# Side-chain substitutions in a minibinder directed at a YciI family protein

The target is a YciI family protein from Alphaproteobacteria, and the sequence used here may represent one domain of it. The site is a largely helical surface near its N-terminus, and the binder is an 83-residue miniprotein built on three helices.

Target sequence: MFIILLKFADKAKAPSLMAGHNTWLQRGFEEGLLLLAGTVKPAAGGALIAHGATREAIEAFVAHDPFVAEGVVTAEILDITPARTDTRLAFLKD

Starting binder sequence: SLEKRLGLEYVAFLREIVEDAKRGEYDEKDFKAILKAVKKSIKKEKNERIKRDLIEIYKILQRLRAEYRIYVALGGSPHHHHQ

A model of the two together, with the target as the first chain:
Amino acid sequence: MFIILLKFADKAKAPSLMAGHNTWLQRGFEEGLLLLAGTVKPAAGGALIAHGATREAIEAFVAHDPFVAEGVVTAEILDITPARTDTRLAFLKD
Amino acid sequence: SLEKRLGLEYVAFLREIVEDAKRGEYDEKDFKAILKAVKKSIKKEKNERIKRDLIEIYKILQRLRAEYRIYVALGGSPHHHHQ
């Protein structure tokens, strides 16, 4: 599984790109790639959880985020091998 | 509405722009530049759904700019408040 951290680098660019960024997020959920998207408090950026893809596929997906492409955020991708999970999330170990 | 589509988190994020301005991160000129960039994106946008969302973002930012201007008029400082 992957945790993707989107850290703000230039917040002032965000409003003009926000609708495109949101469309990109929606596509990630529709394609079954994303499990979660949320904000990192206090206002530090966003975080995504992805499962069922290669690191290469995740890198390609992240590169198409308008926020990443235009420098609104930088992206950090954490590749996590789930060791222990709640039973509701046991599918992450597959 | 944008809030229903995207959740309250995006409205809260746009509000963070006005809070950054109150802290001196941006001034009125920067606010104008942000609004101009959004308006330019609206004009260029061919996808009707994205265009509609950008128009809502523009309206929210206009309201937040009015809030910022009230803050400045009441003695707030966009750069520093030194005494």
């Amino acid at each position: 599984m992957f945790i993707i951290l989107l850290k703000f680098a230039d917040k002032a660019k965000a409003p003009s790109l926000m609708a495109g960024h949101n469309t990109w997020l929606q596509r990630g959920f529709e394609e079954g790639l994303l499990l979660l998207a949320g904000t990192v408090k206090p206002a530090a950026g966003g975080a995504l959880i992805a499962h069922g893809a290669t690191r290469e596929a995740i890198e390609a997906f992240v590169a198409h985020d308008p926020f990443v492409a235009e420098g609104v955020v930088t992206a950090e991708i954490l590749d996590i091998t789930p060791a222990r999970t709640d039973t509701r999330l046991a599918f992450l170990k597959d | 509405s944008l809030e229903k589509r995207l959740g309250l988190e995006y409205v809260a994020f746009l509000r963070e722009i006005v809070e950054d301005a109150k802290r001196g991160e941006y001034d009125e000129k920067d606010f104008k530049a942000i609004l101009k960039a959004v308006k330019k994106s609206i004009k260029k946008e061919k996808n009707e759904r994205i265009k509609r969302d950008l128009i809502e973002i523009y309206k929210i930012l206009q309201r937040l700019r009015a809030e910022y201007r009230i803050y400045v008029a009441l003695g707030g400082s966009p750069h520093h408040h030194h005494q």

In the starting model, the binder's first helix lies against target Phe8, Lys11, Ala14, Pro15 and Met18, and also reaches Thr39 and Ala43. The second helix meets target Ala12, Pro15 and Ser16, while the third touches a stretch from Pro15 to Thr23.

All structures and outcomes are computed, and none has been measured in a laboratory. Each mutant is made from the current lead, initially the starting binder, and compared with it. Substitutions always refer to the binder.

## 1. Val38Asp

Val38, in the second helix, rests against target Pro15 and Ser16. Its substitution by aspartate is predicted to impair binding severely, and the starting binder remains the current lead. The mutant has no reliable modelled placement on the target. A carboxylate pressed against a proline ring would probably lose water without gaining a compensating charge.

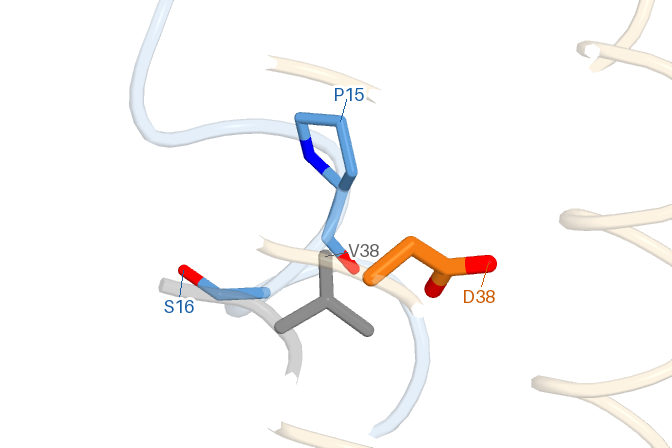
Val38Asp beside target Pro15 and Ser16, with the old side chain in gray, the new one in orange and target residues in blue. Here and below, any dashes link polar atoms that lie close in one sampled model; the text follows the consensus of the predictions, so the two can differ.

## 2. Phe31Leu and Leu54Lys

Phe31, in the second helix, makes no consistent contact with the target, whereas Leu54, in the third, touches target Ser16 and Ala19. The prediction for the pair is a gain in binding, and both substitutions enter the current lead. Leu31 also stays clear of the target, and Lys54 retains only the Ala19 contact. These contacts do not explain the gain, and this mutant alone cannot assign it to either substitution.

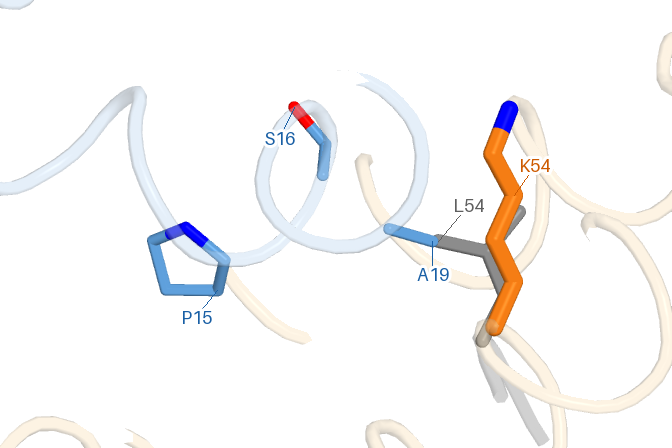
Leu54Lys with target Pro15, Ser16 and Ala19.

## 3. Leu14Gln and Lys54Ile

Leu14, in the first helix, contacts target Pro15 and Met18, and Lys54 touches target Ala19. With glutamine and isoleucine in their places, predicted affinity worsens greatly, and neither is kept. No dependable complex emerges. A polar amide is plausibly a poor partner for proline and methionine, although the β-branched isoleucine may also contribute.

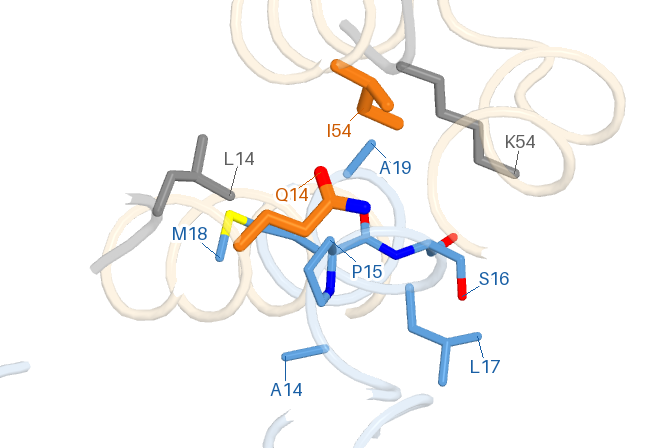
Leu14Gln and Lys54Ile laid onto the earlier design's pose, with target Ala14 through Ala19.

## 4. Lys54Leu

This substitution restores leucine at position 54, where the lysine touches target Ala19. The model indicates a probable improvement, and the mutant becomes the current lead.

The binder shifts on the target, leaving Leu54 without a stable contact. Binder Tyr10 and Phe13 now reach target Pro15, and Tyr10 forms a hydrogen bond to its backbone. Meanwhile, binder Leu14 loses target Met18, and binder Val38 loses target Pro15 and Ser16. The benefit seems to lie in this new seating. Because the current lead now differs from the start only by Phe31Leu, that substitution is favorable by itself in the predictions, perhaps through the binder's internal packing.

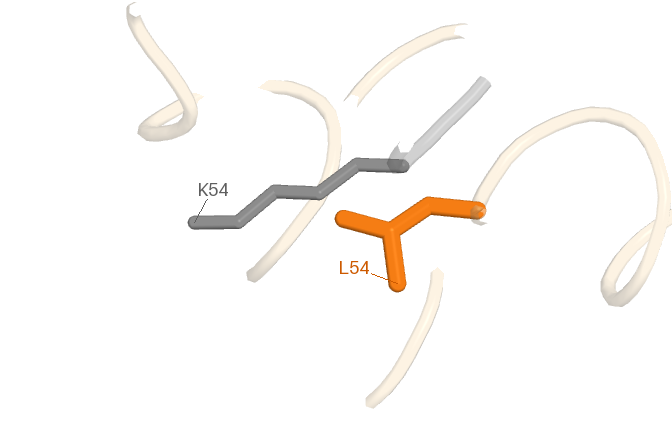
Lys54Leu, with the old binder laid onto the new pose and no target residue near enough to be drawn.

## 5. Ala37Val

In the shifted arrangement, Ala37 of the second helix sits against target Pro15 and Ser16. The computed result for valine is a large loss of binding, so alanine stays. The model cannot settle on a position for this mutant. Valine remains nonpolar but adds two methyl groups, which suggests that the helix approaches the target too closely to admit them.

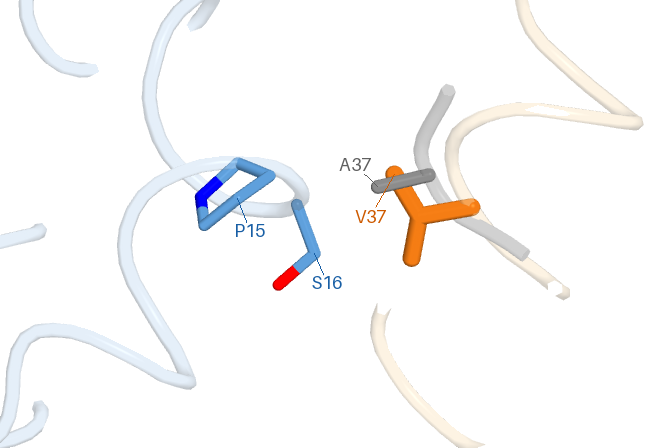
Ala37Val beside target Pro15 and Ser16.

## 6. Asp30Phe

Asp30, in the second helix, touches target Ala12 and lies near the similarly charged target Asp10. With phenylalanine here, expected affinity falls sharply, and the current lead is unchanged. No credible binding arrangement is found. Any relief of charge repulsion is apparently outweighed, perhaps because the ring is too bulky for the space beside Ala12.

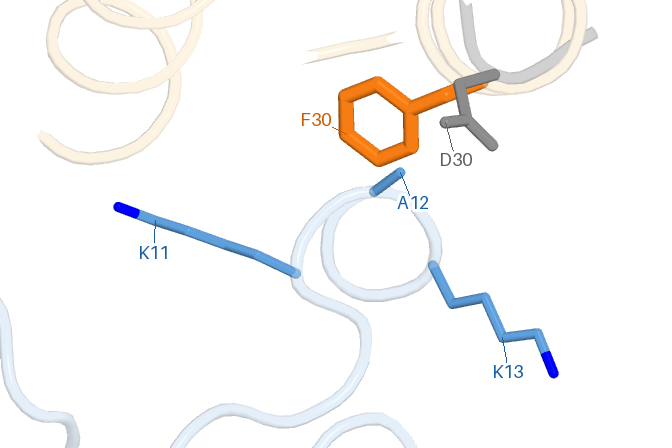
Asp30Phe laid onto the earlier design's pose, with target Lys11, Ala12 and Lys13.

## 7. Ile34Leu

Ile34, in the second helix, lies against target Ala12 and Pro15. Leucine is predicted to cause a major impairment and is not adopted. The binder's placement becomes uncertain. Since the two side chains are isomers of similar hydrophobicity, shape is the likely cause: leucine branches one carbon farther from the backbone and may fit this surface less closely.

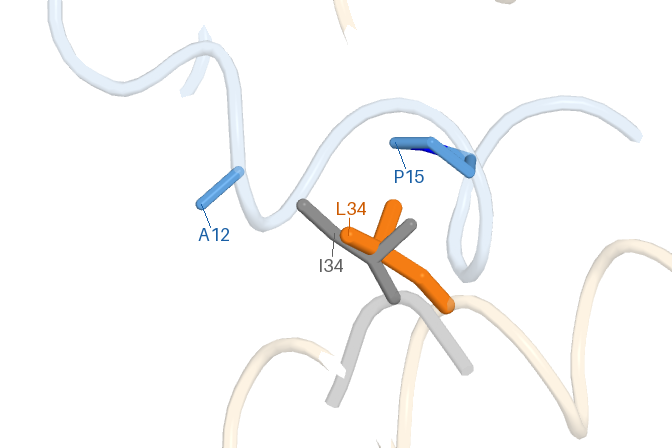
Ile34Leu with target Ala12 and Pro15.

## 8. Glu67Gly

Glu67, in the third helix, has no persistent contact with the target. The prediction for glycine is a gain in binding, and Glu67Gly joins Phe31Leu in the current lead. Gly67 does not engage the target either, so the contacts offer no explanation. Removing a negative charge or loosening the helix could act indirectly, but neither mechanism is established.

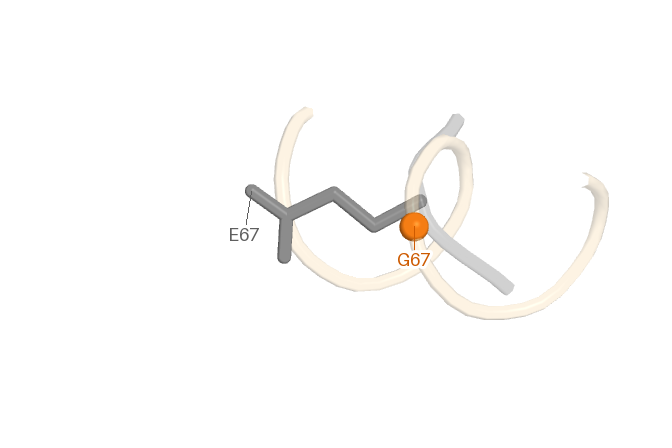
Glu67Gly, with no target residue near enough to be drawn.

## 9. Arg63Lys and Ser77Pro

Neither Arg63, in the third helix, nor Ser77, in a loop near the C-terminus, regularly touches the target. With both substitutions, predicted affinity is roughly maintained, and the current lead stands. The new residues also remain out of contact. One preserves a positive charge and the other alters a loop off the interface, which may explain the indifference.

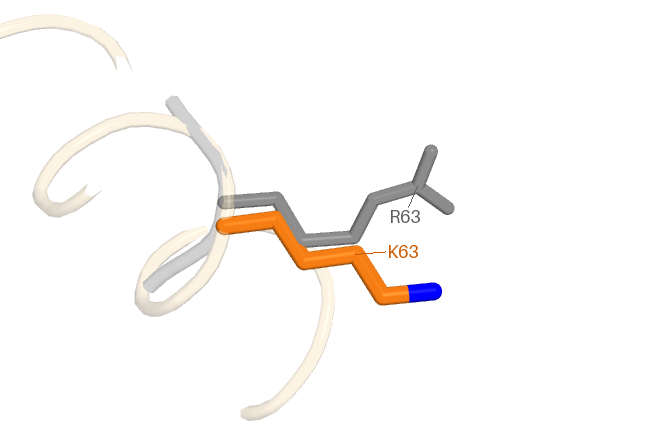
Arg63Lys, with no target residue within drawing range.

## 10. Ile34Glu

Position 34, where isoleucine contacts target Ala12 and Pro15, now receives glutamate. The model points to a severe impairment of binding, and isoleucine is retained. The mutant yields no trustworthy complex. A charge is poorly suited to these nonpolar partners, but leucine also fares badly, so the position probably requires isoleucine's shape as well as its hydrophobicity.

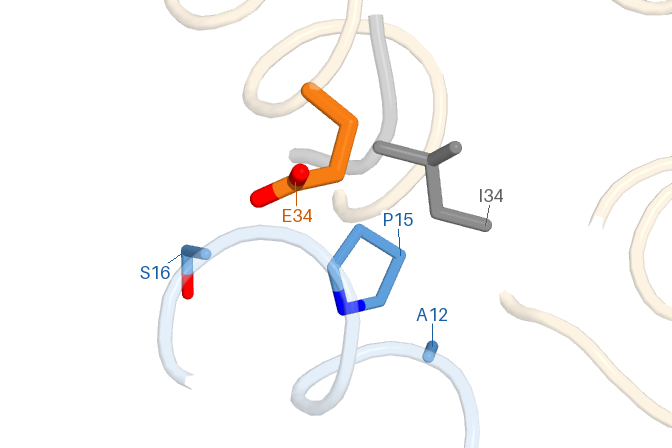
Ile34Glu laid onto the earlier design's pose, with target Ala12, Pro15 and Ser16.

## 11. Ile17Tyr and Asp20Lys

Both original residues lie in the first helix and engage target Lys11, Ile17 through side-chain packing and Asp20 through a salt bridge. The computed outcome for the pair is a large loss of binding, and neither substitution is carried forward. The model finds no secure docking position. Lys20 would turn attraction into repulsion, and Tyr17 could crowd the target lysine, but their effects cannot be separated here.

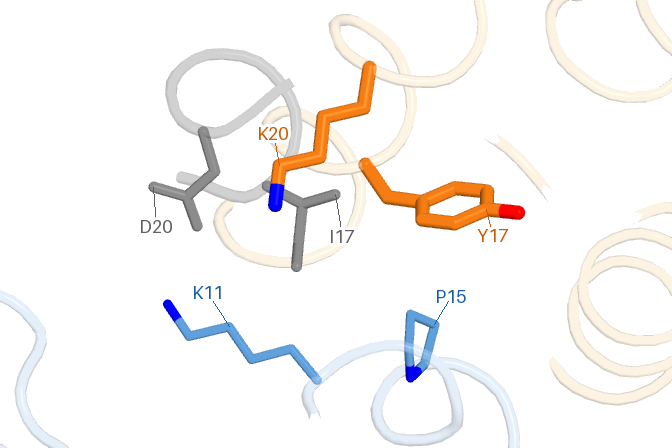
Ile17Tyr and Asp20Lys with target Lys11 and Pro15.

## 12. Phe13Trp

Phe13, in the first helix, is nested among target Phe8, Lys11, Ala14, Pro15 and Met18. With tryptophan, modelled affinity worsens greatly, so phenylalanine stays. No well-defined complex results. The substitution preserves aromatic character, which suggests that the larger indole ring overfills a hollow suited to a phenyl group.

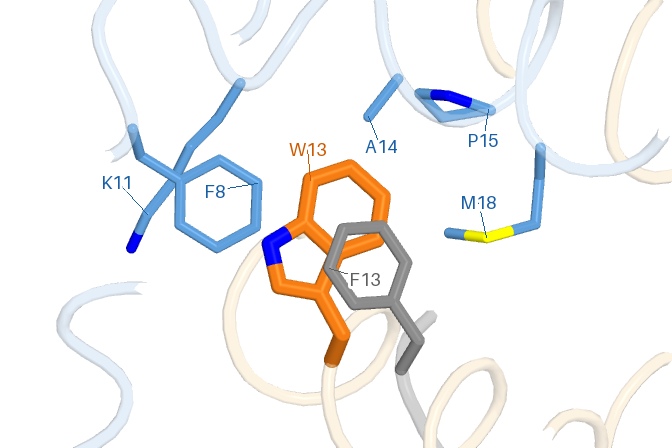
Phe13Trp among target Phe8, Lys11, Ala14, Pro15 and Met18.

## 13. Leu6Ile and Asp30Arg

Leu6, early in the first helix, touches target Asn22, while Asp30 contacts target Ala12 close to Asp10. Together the substitutions are predicted to impair binding heavily, and both are discarded. The mutant cannot be placed reliably. Arginine might in principle pair with target Asp10, but like phenylalanine it is much larger than aspartate. Crowding would fit both results at position 30, although Leu6Ile could be responsible here.

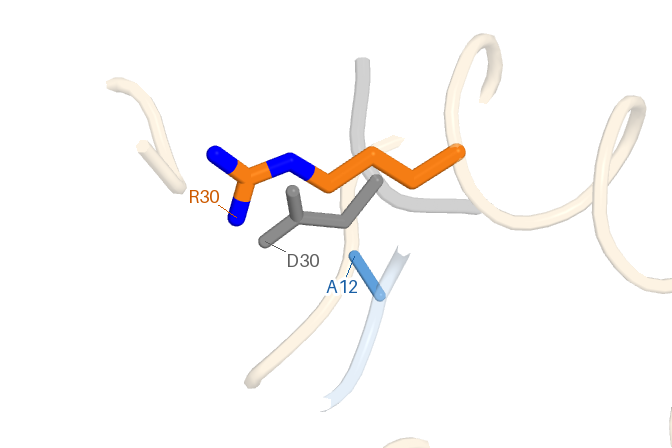
Asp30Arg beside target Ala12.

## 14. Ala37Asp

Aspartate replaces the methyl group that Ala37 presents to target Pro15 and Ser16. The prediction is a steep loss of binding, leaving the current lead as it is. The binder's position is again unresolved. Although a carboxylate can accept a hydrogen bond from serine, the result with valine suggests that space is limiting, and burying a charge would add to the cost.

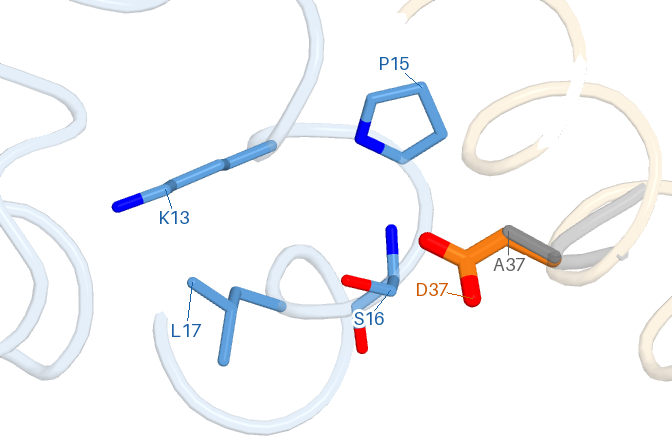
Ala37Asp laid onto the earlier design's pose, with target Lys13, Pro15, Ser16 and Leu17.

## 15. Asp20Thr

Asp20, which forms a salt bridge with target Lys11, is here changed alone to threonine. Expected affinity drops greatly, and aspartate is kept. No convincing complex is modelled. Threonine is polar but uncharged, so even without the repulsion a lysine would bring, losing the ion pair appears costly. Both mutants at this position are consistent with a need for negative charge.

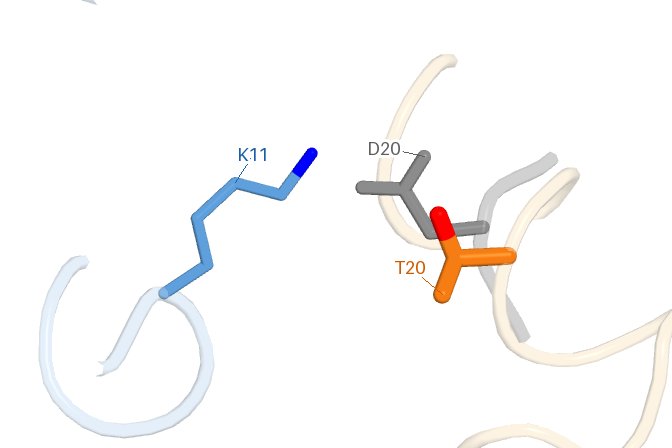
Asp20Thr with target Lys11.

## 16. Tyr10Leu

Tyr10, in the first helix, lies against target Pro15 and Met18 and donates a hydrogen bond to the Pro15 backbone. The model indicates a probable impairment with leucine, clear though not drastic, and tyrosine is retained. Leu10 only grazes Met18. Lacking both the ring and the hydroxyl, it presumably can neither cover the proline nor replace the hydrogen bond.

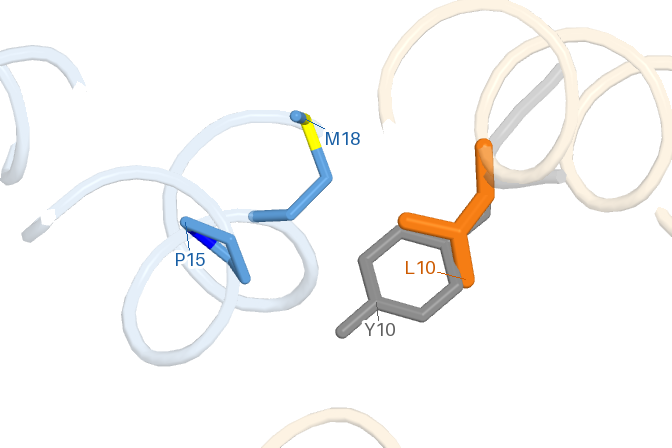
Tyr10Leu with target Pro15 and Met18.

## 17. Glu16Asn and Ile34Val

In the current lead, Glu16 of the first helix forms a salt bridge with target Lys11, and Ile34 contacts target Ala12 and Pro15. The computed result for the pair is a large loss of binding, and neither is adopted. Asn16 keeps a hydrogen bond to Lys11 and Val34 touches the same partners as isoleucine, but binder Tyr10 loses its hydrogen bond to the Pro15 backbone. A missing charge and a looser nonpolar fit may both contribute, and neither substitution is isolated.

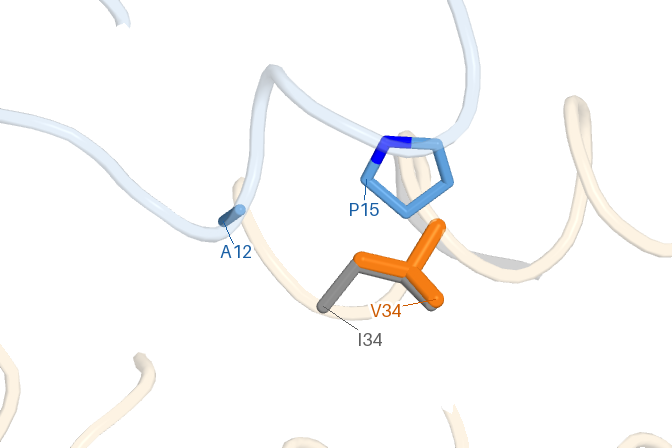
Ile34Val with target Ala12 and Pro15.

## 18. Ala37Lys

Lysine takes the place of Ala37 against target Pro15 and Ser16. Predicted affinity worsens greatly, and the current lead is retained. The model gives no reliable arrangement for this mutant. Nonpolar, acidic and basic replacements all have the same outcome here, making their greater size the simplest shared explanation.

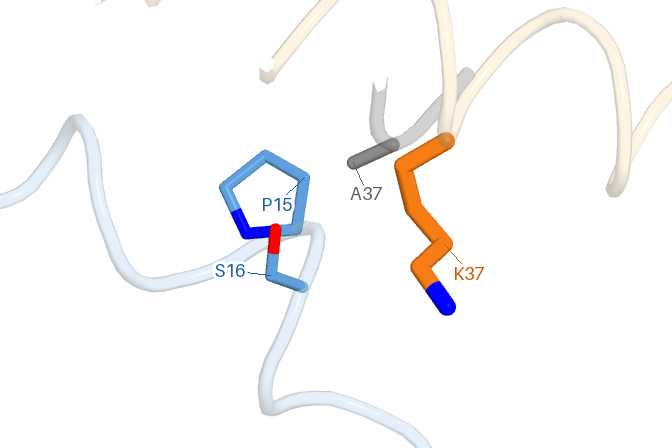
Ala37Lys beside target Pro15 and Ser16.

## The resulting design

The best design is the Glu67Gly mutant of section 8, which also carries Phe31Leu. Its modelled interface is confident, and it is predicted to bind far better than the start, although neither substituted residue consistently touches the target.

Final binder sequence: SLEKRLGLEYVAFLREIVEDAKRGEYDEKDLKAILKAVKKSIKKEKNERIKRDLIEIYKILQRLRAGYRIYVALGGSPHHHHQ

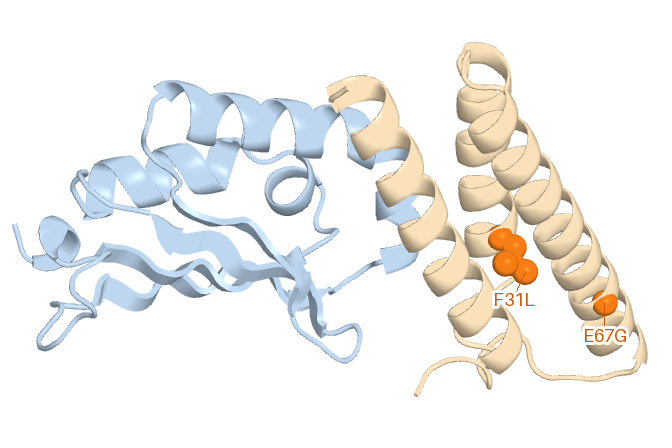
The final complex, with the target in pale blue, the binder in pale orange and the side chains that differ from the start as orange spheres.

## What the target asks of a binder

The predictions favor a closely fitted nonpolar surface around target Pro15. On the binder's first helix, this means phenylalanine at position 13, reaching toward target Phe8 and Met18, and tyrosine at position 10, supplying both a ring and a hydrogen bond to the target backbone. On the second helix, it means isoleucine at 34 and a residue as small as alanine at 37. Leu14 also contacts the proline, although its importance is not tested alone.

Target Lys11 is best met with negative charge. The evidence is most direct for binder Asp20, while Glu16 and the neighboring Ile17 are changed only in combination with other residues. Binder Leu6 and Tyr26 complete the edges at target Asn22 and Ala12. Away from direct contact, the predictions prefer Leu31, Leu54 and Gly67.

They disfavor added bulk at binder positions 13, 30 and 37, charged groups against target Pro15, and loss of the acidic partners of target Lys11. Even apparently conservative exchanges, such as isoleucine to leucine or alanine to valine, are predicted to be costly where the binder meets this helix closely.